Antibody Fv variants against histidine triad nucleotide binding protein

Target, histidine triad nucleotide binding protein: MRNTPNPCPFCAKIEDGTAEYVPVYNAVHFVPLNPVTEGHRLFVPDWHARHPNATATSEAMGAAVRWAASHLPDDAEYNLITSNGAAATQTVEHLHVHLVPRRPGDGLLLPWGGPR

Starting Fv, numbered sequentially along each chain: VH: EVQLVESGGGLVQPGGSLRLSCAASGFLFDSNPMNWVRQAPGKGLEWVGEILSEMDSYTTHYAESVKGRFTISRDDSKNSLYLQMNSLKTEDTAVYYCARGVRKSVGGGYYTTPGNPWGQGTTVTVSS VL: DIVMTQTPLSLSVTPGQPASISCKSSQSLLLSNGENALNWVLQKPGQSPQRLIYEASTRSSGVPDRFSGSGSGTDFTLKISRVEAEDVGVYYCMQAYSLPTFGQGTKLEIK

In silico complex, binder last:
């Protein structure tokens, strides 16, 4: 029998008590290990949802939208990004939504803003 | 620096009452369910009950052996968990531990379980 | 209540040798999400309990990889690949499928 790999890093945050719930949603949030901008947060369902579905996506995205509405200024600028599959650069197989705060000149690229 | 510290144990006569406290630090107390677990002298572990977080409306559950006599409460502003024990019996003599719980969704609901950390325990002795 | 039965109740092991503890539940612990609601808890002499394994096979943070859990449904096993002196204590299985209940405990000692 093969040994299972190390636990999912997002499940680990739930298990060690460092992930915070967004009220109403079965989803938690925390700062990623390597934030790309100040205020970058991850929102994940509180179960190990390997594959996106309407329920898992709704919990994580709804949590992100509700959290942003409650904690960010009205004029805040940010992206909400979730990736499904290796072609979309998903590297952790626990569904997650990035909230990435944006500022002019921050140098972050989007799929439609490729190098020129 | 994640820590749970129980207090309030002591000697009490059968039929008496006692209130235990558990002070939490170093984790997000208000986002986690909390548990009480006890261990009678020379015996194994026995789950006493739980209280869920605000997310689940502070719902409580109790082992049958204590239901109706024990009440679990929490104060998120003080990061504190409490166990009110009434109508105490000699078989309630034990070390009482608090433990952080974990909540996860399962299809159509959720489950909770004791996790880590556990406190050092506080001793309750019920004796004439 | 779900009854948890551990075997053996006592185990004496030479350092460096493996150890194995069995836990059987009176009903299935398999949740609708495919995980088993089964934990392994260690209480070292004079210390508070600590959870070693959750969901039957996942190690808690900081638990050495010589500890492994396996099984599903009603039959579960905790293995220690090479026992060390610090591993002495009482090992409990605990179900969280319903209101949690513990096995009787398995005392592990060094020969």
């Amino acid at each position: 029998m093969r040994n299972t790999p190390n636990p999912c890093p997002f499940c680990a945050k739930i298990e060690d008590g460092t992930a915070e719930y967004v009220p109403v949603y079965n989803a938690v949030h925390f700062v990623p290990l390597n934030p790309v901008t100040e205020g970058h947060r991850l929102f994940v369902p509180d179960w190990h949802a390997r594959h996106p579905n309407a329920t898992a996506t709704s919990e994580a995205m709804g949590a992100a939208v509700r959290w942003a509405a409650s904690h960010l200024p009205d004029d805040a600028e940010y992206n909400l990004i979730t990736s499904n599959g290796a072609a979309a650069t998903q590297t952790v197989e626990h569904l997650h939504v990035h909230l990435v705060p944006r500022r002019p000149g921050d140098g972050l690229l989007l799929p439609w803003g490729g190098p020129r | 620096e994640v820590q749970l510290v129980e207090s309030g144990g002591g000697l009490v006569q059968p039929g008496g009452s006692l209130r235990l406290s558990c002070a939490a630090s170093g984790f997000l107390f208000d986002s986690n369910p909390m548990n009480w677990v006890r261990q009678a002298p020379g015996k194994g572990l026995e789950w006493v009950g739980e209280i869920l977080s605000e997310m689940d409306s502070y719902t409580t559950h109790y082992a049958e052996s204590v239901k109706g006599r024990f009440t679990i409460s929490r104060d998120d502003s003080k990061n504190s968990l409490y166990l009110q024990m009434n109508s105490l019996k000699t078989e309630d003599t034990a070390v009482y531990y608090c433990a952080r719980g974990v909540r996860k969704s399962v299809g159509g609901g959720y489950y909770t379980t004791p996790g880590n950390p556990w406190g050092q325990g506080t001793t309750v002795t019920v004796s004439s | 209540d779900i009854v948890m039965t551990q075997t053996p109740l006592s185990l004496s092991v030479t350092p460096g040798q493996p150890a194995s503890i069995s836990c059987k539940s009176s009903q299935s612990l398999l949740l609708s999400n495919g995980e088993n609601a089964l934990n392994w808890v260690l209480q070292k002499p004079g210390q508070s309990p600590q959870r070693l394994i959750y969901e039957a096979s996942t190690r808690s943070s900081g638990v050495p990889d010589r500890f492994s859990g396996s099984g599903s449904g009603t039959d579960f096993t905790l293995k220690i690949s090479r026992v060390e002196a610090e591993d002495v204590g009482v090992y409990y299985c605990m179900q969280a499928y319903s209101l949690p209940t513990f096995g009787q405990g398995t005392k592990l000692e060094i020969k």

All structures and binding outcomes below came from computation, and none was measured.

Variant 1. VH Ser31Val replaced a CDR-H1 serine that hydrogen-bonded to the backbone of target Tyr21. Our model estimated that the change diminished binding. The complex could not be placed reliably, perhaps because valine's side chain cannot make that bond. The starting design remained the baseline.

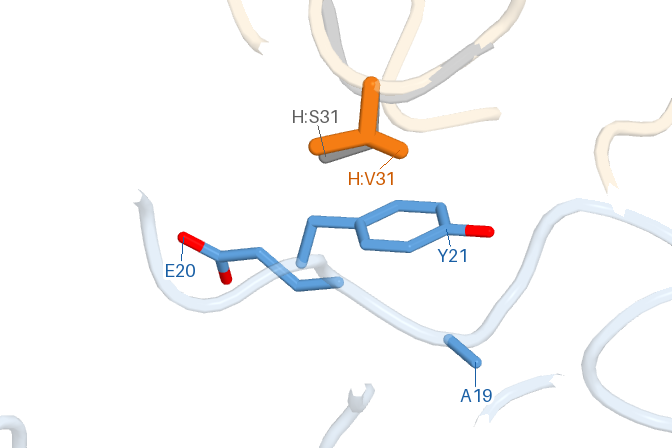
VH Ser31Val overlaid on the starting pose, with the old side chain gray, the new one orange, and target Ala19, Glu20 and Tyr21 blue. These views use one predicted model apiece and draw its polar contacts as dashes; only those that persist from model to model count as bonds in the text.

Variant 2. VH Ser31Gln changed the same partner of target Tyr21. It greatly improved predicted binding and became the baseline. Glutamine kept the hydrogen bond and packed against target Glu20, suggesting that a longer polar side chain could do both jobs. VH Asn32 also gained a bond to the backbone of target Gly17, while VH Met55 left target Asn26.

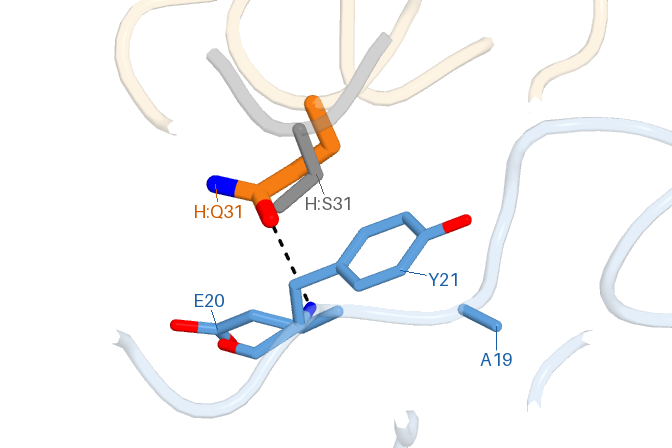
VH Ser31Gln with target Ala19, Glu20 and Tyr21.

Variant 3. VH Met55Phe altered a CDR-H2 residue resting on target Tyr21. By the model's reckoning, it bound about as well as the baseline, which was kept. The ring touched target Tyr21, Pro23 and Tyr25, and VH Arg103 gained packing against that same Tyr21. The contacts did not explain why this brought no benefit.

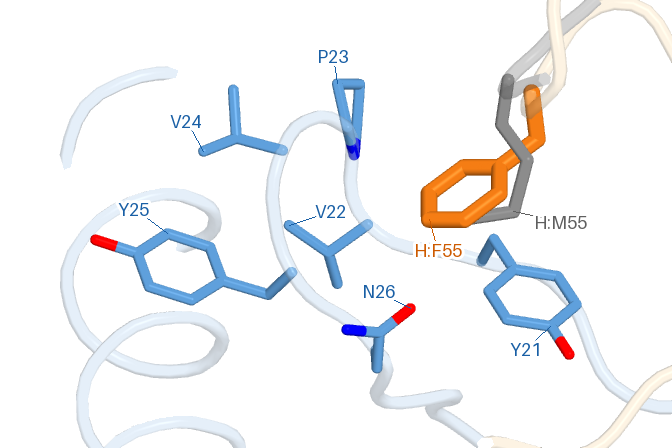
VH Met55Phe with target Tyr21 through Asn26.

Variant 4. VH Ser105Phe replaced a CDR-H3 serine that hydrogen-bonded to target Asn26 and Asp46 and lay against Asn26 and Trp47. Its predicted affinity came out ahead, and the change was carried forward. Phenylalanine kept the packing and a backbone bond to target Asp46, and reached target Thr55. VH Arg103 also settled against target Tyr21. Broader packing probably outweighed the lost hydroxyl bonds.

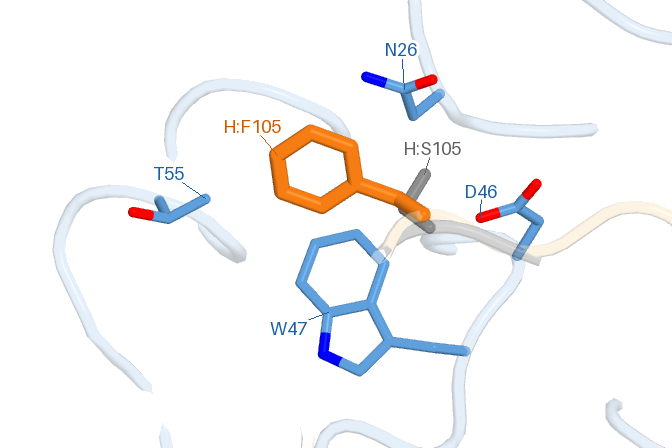
VH Ser105Phe with target Asn26, Asp46, Trp47 and Thr55.

Variant 5. VL Tyr54Lys changed a framework tyrosine lying against target Glu15. The modelled result was a large loss of binding, so tyrosine stayed. Lysine formed a salt bridge with Glu15, but VH Val102 lost contact with that glutamate and VH Phe105 left target Thr55. With VH Lys104 and VL Arg51 already paired to Glu15, another positive charge was probably worth less than the ring.

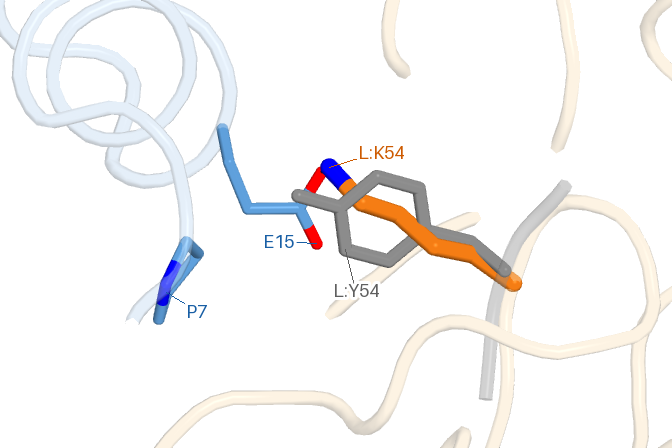
VL Tyr54Lys with target Pro7 and Glu15.

Variant 6. VH Arg103Leu replaced a CDR-H3 arginine that salt-bridged target Asp46, hydrogen-bonded to Asn26, and held Tyr21 through packing and a backbone bond. Our model estimated that binding fell sharply, and the baseline stood. No dependable pose emerged, plausibly because leucine's side chain offers neither charge nor hydrogen-bond donors.

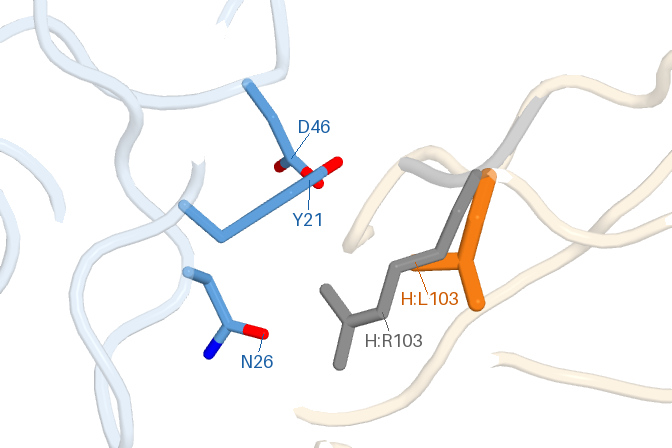
VH Arg103Leu overlaid on the baseline pose, with target Tyr21, Asn26 and Asp46.

Variant 7. VH Arg100Ser shortened a CDR-H3 residue that hydrogen-bonded to the backbone of target Glu15 and lay along Asp16 and Gly17. It greatly reduced predicted binding and was dropped. The binding geometry was left uncertain. Serine was probably too short to reach this stretch of the target.

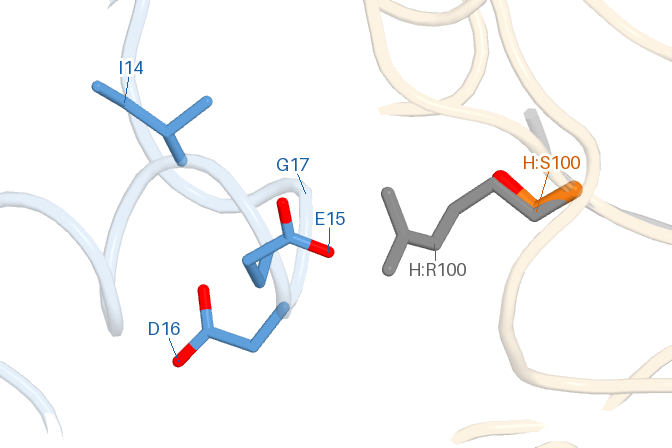
VH Arg100Ser overlaid on the baseline pose, with target Ile14 through Gly17.

Variant 8. VH Asn32His changed the CDR-H1 residue bonded to the backbone of target Gly17. By the model's reckoning, this was a weaker binder, and asparagine was retained. Histidine touched Gly17 without the hydrogen bond. VH Phe27 and Leu28 gained packing there, while VH Arg100 traded its own for a bond to the backbone of target Asp16. These shifts apparently did not repay the loss.

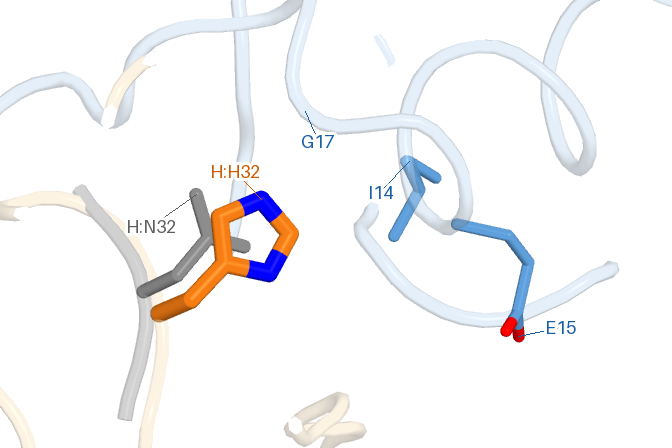
VH Asn32His with target Ile14, Glu15 and Gly17.

Variant 9. VL Ser57Asp altered a CDR-L2 serine that grazed target Asn3. Its computed affinity came out about even, leaving the baseline unchanged. Aspartate rested against target Met1, where a possibly mobile chain end may have offered little to hold.

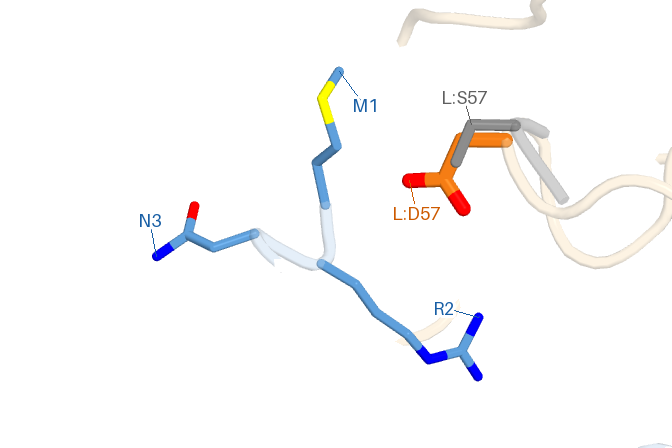
VL Ser57Asp with target Met1, Arg2 and Asn3.

Variant 10. VL Ser57Arg put a positive charge at the same site beside target Asn3. The predicted result was an improvement in binding, and this became the baseline. Arginine only brushed target Arg2 and Pro5, so its contacts did not account for the gain.

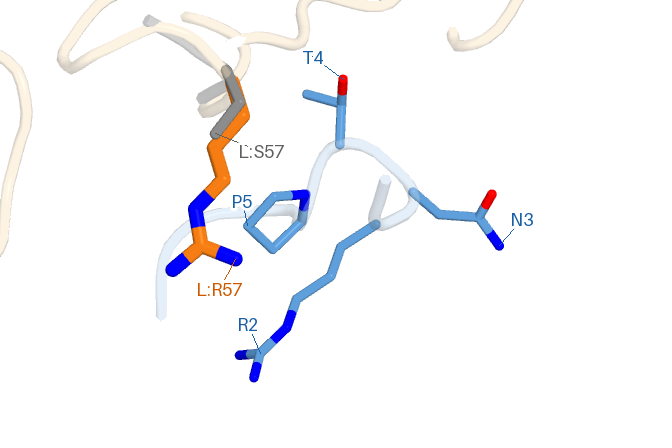
VL Ser57Arg with target Arg2 through Pro5.

Variant 11. VL Glu35Tyr changed a CDR-L1 residue that had no lasting contact with the target. Our model estimated that it diminished binding, and it was set aside. Tyrosine packed against target Arg2 and Asn3 and hydrogen-bonded to the His48 backbone, while VL Thr58 bonded to the backbone of target Thr4. These additions left the decline unexplained.

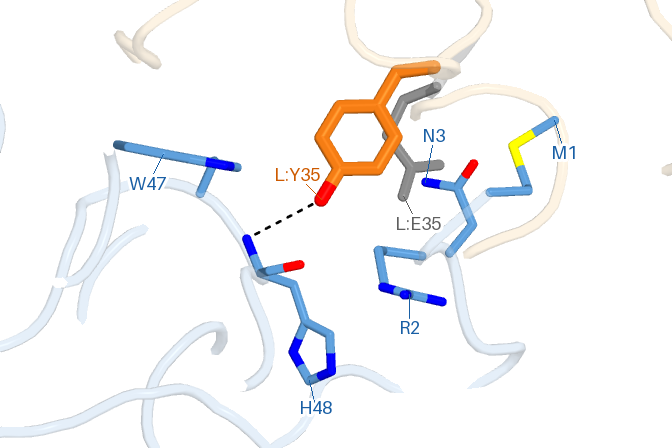
VL Glu35Tyr with target Arg2, Asn3 and His48.

Variant 12. VH Phe105Asn removed the ring lying against target Asn26, Trp47 and Thr55. It reduced modelled binding steeply, so phenylalanine stayed. Asparagine hydrogen-bonded to target Asp46 and packed against it and Trp47. VH Tyr110 gained bonds to target Asn26 and Asp46, while VH Arg103 lost its Asn26 bond and its packing on target Tyr21. The new polar contacts were probably poor substitutes for the ring and the arginine's original arrangement.

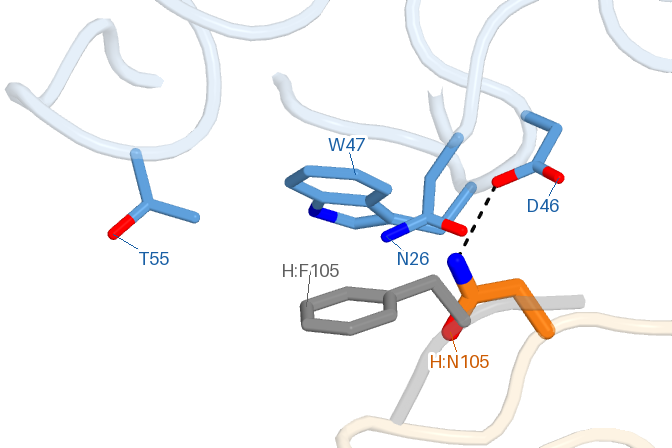
VH Phe105Asn with target Asn26, Asp46, Trp47 and Thr55.

Variant 13. VL Tyr54Met exchanged the ring against target Glu15 for a flexible, nonpolar side chain. By the model's reckoning, the variant bound far more weakly, and the baseline held. Methionine found no stable partner. VH Phe105, VL Thr58 and VL Arg59 lost contacts with target Thr55, Pro7 and Asn6, respectively, although VH gained contacts at target Asp16 and Gly17. Together with the lysine result, this suggested that tyrosine helped position its neighbours.

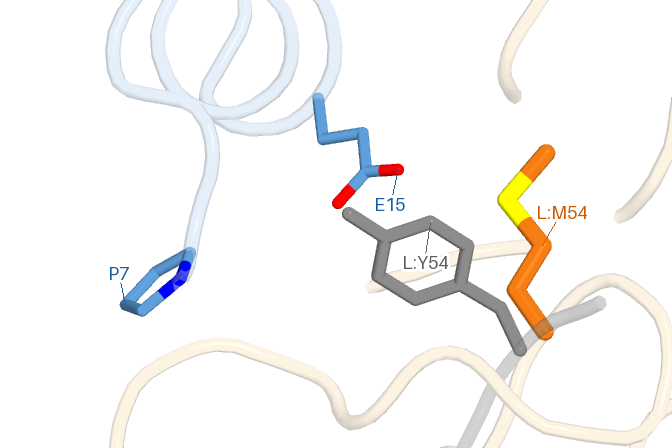
VL Tyr54Met with target Pro7 and Glu15.

Variant 14. VH Lys104Thr replaced a CDR-H3 lysine that salt-bridged target Glu15. Its predicted affinity came out far behind, and lysine was kept. Threonine packed against target Trp47 instead. VL Ser60 gained a hydrogen bond to target Glu15, while VH Val102 lost its contact there. A neutral bond apparently could not replace the charge pair.

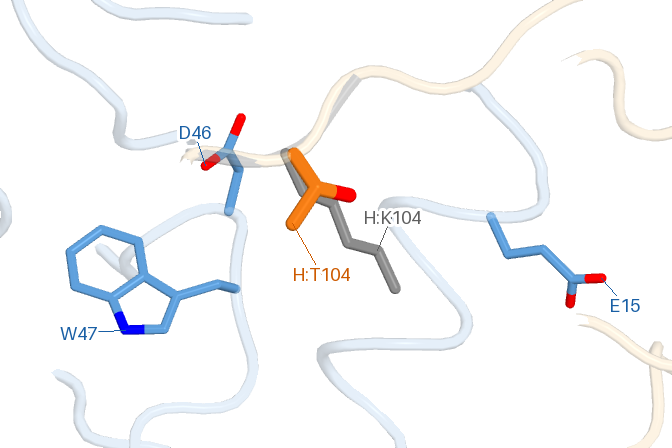
VH Lys104Thr with target Glu15, Asp46 and Trp47.

Variant 15. VH Arg103His changed the arginine spanning target Tyr21, Asn26 and Asp46. The computed result was a large loss of binding, so arginine remained. As with leucine, the model found no trustworthy pose. Histidine is shorter and mostly neutral, so the site likely needed reach and positive charge beyond simple polarity.

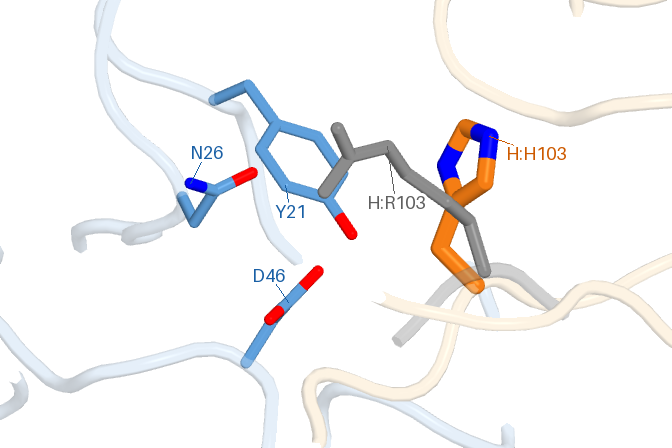
VH Arg103His overlaid on the baseline pose, with target Tyr21, Asn26 and Asp46.

Variant 16. VH Gln31Leu replaced the glutamine that lay against target Glu20 and bonded to the Tyr21 backbone. Our model estimated that it greatly diminished binding, and it was not adopted. As with valine, the pose was unresolved, suggesting that this position depended on a side-chain hydrogen bond.

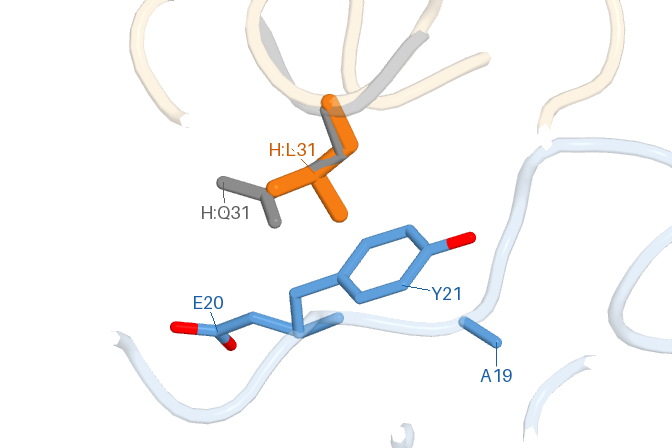
VH Gln31Leu overlaid on the baseline pose, with target Ala19, Glu20 and Tyr21.

The best design was variant 10, carrying VH Ser31Gln + VH Ser105Phe + VL Ser57Arg. It was predicted to bind far better than the start, with moderate confidence in the modelled interface.

Final Fv: VH: EVQLVESGGGLVQPGGSLRLSCAASGFLFDQNPMNWVRQAPGKGLEWVGEILSEMDSYTTHYAESVKGRFTISRDDSKNSLYLQMNSLKTEDTAVYYCARGVRKFVGGGYYTTPGNPWGQGTTVTVSS VL: DIVMTQTPLSLSVTPGQPASISCKSSQSLLLSNGENALNWVLQKPGQSPQRLIYEARTRSSGVPDRFSGSGSGTDFTLKISRVEAEDVGVYYCMQAYSLPTFGQGTKLEIK

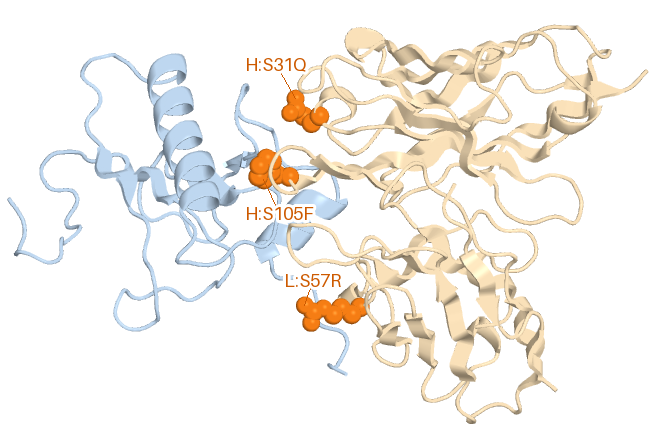
The final complex, with the target pale blue, the binder pale orange, and side chains differing from the start as orange spheres.

Against this target, the predictions favored side chains able to hydrogen-bond to its backbone: VH Gln31 to target Tyr21, VH Asn32 to target Gly17, and VH Arg100 to target Glu15. They favored long, positive residues at the acidic sites, with VH Arg103 facing target Asp46 and VH Lys104 facing target Glu15. Aromatic rings were preferred at VH 105, against target Trp47 and Thr55, and at VL 54, against target Glu15. VL Arg57 helped for unclear reasons. VH Leu28, VH Val102 and VL Arg51 also lined the interface but were never varied.

The predictions argued against aliphatic residues at VH 31, histidine at VH 32, shortening the basic CDR-H3 residues, and removing either ring. Extra contacts alone were a poor guide, since they left modelled binding about level with VH Met55Phe and accompanied a decline with VL Glu35Tyr.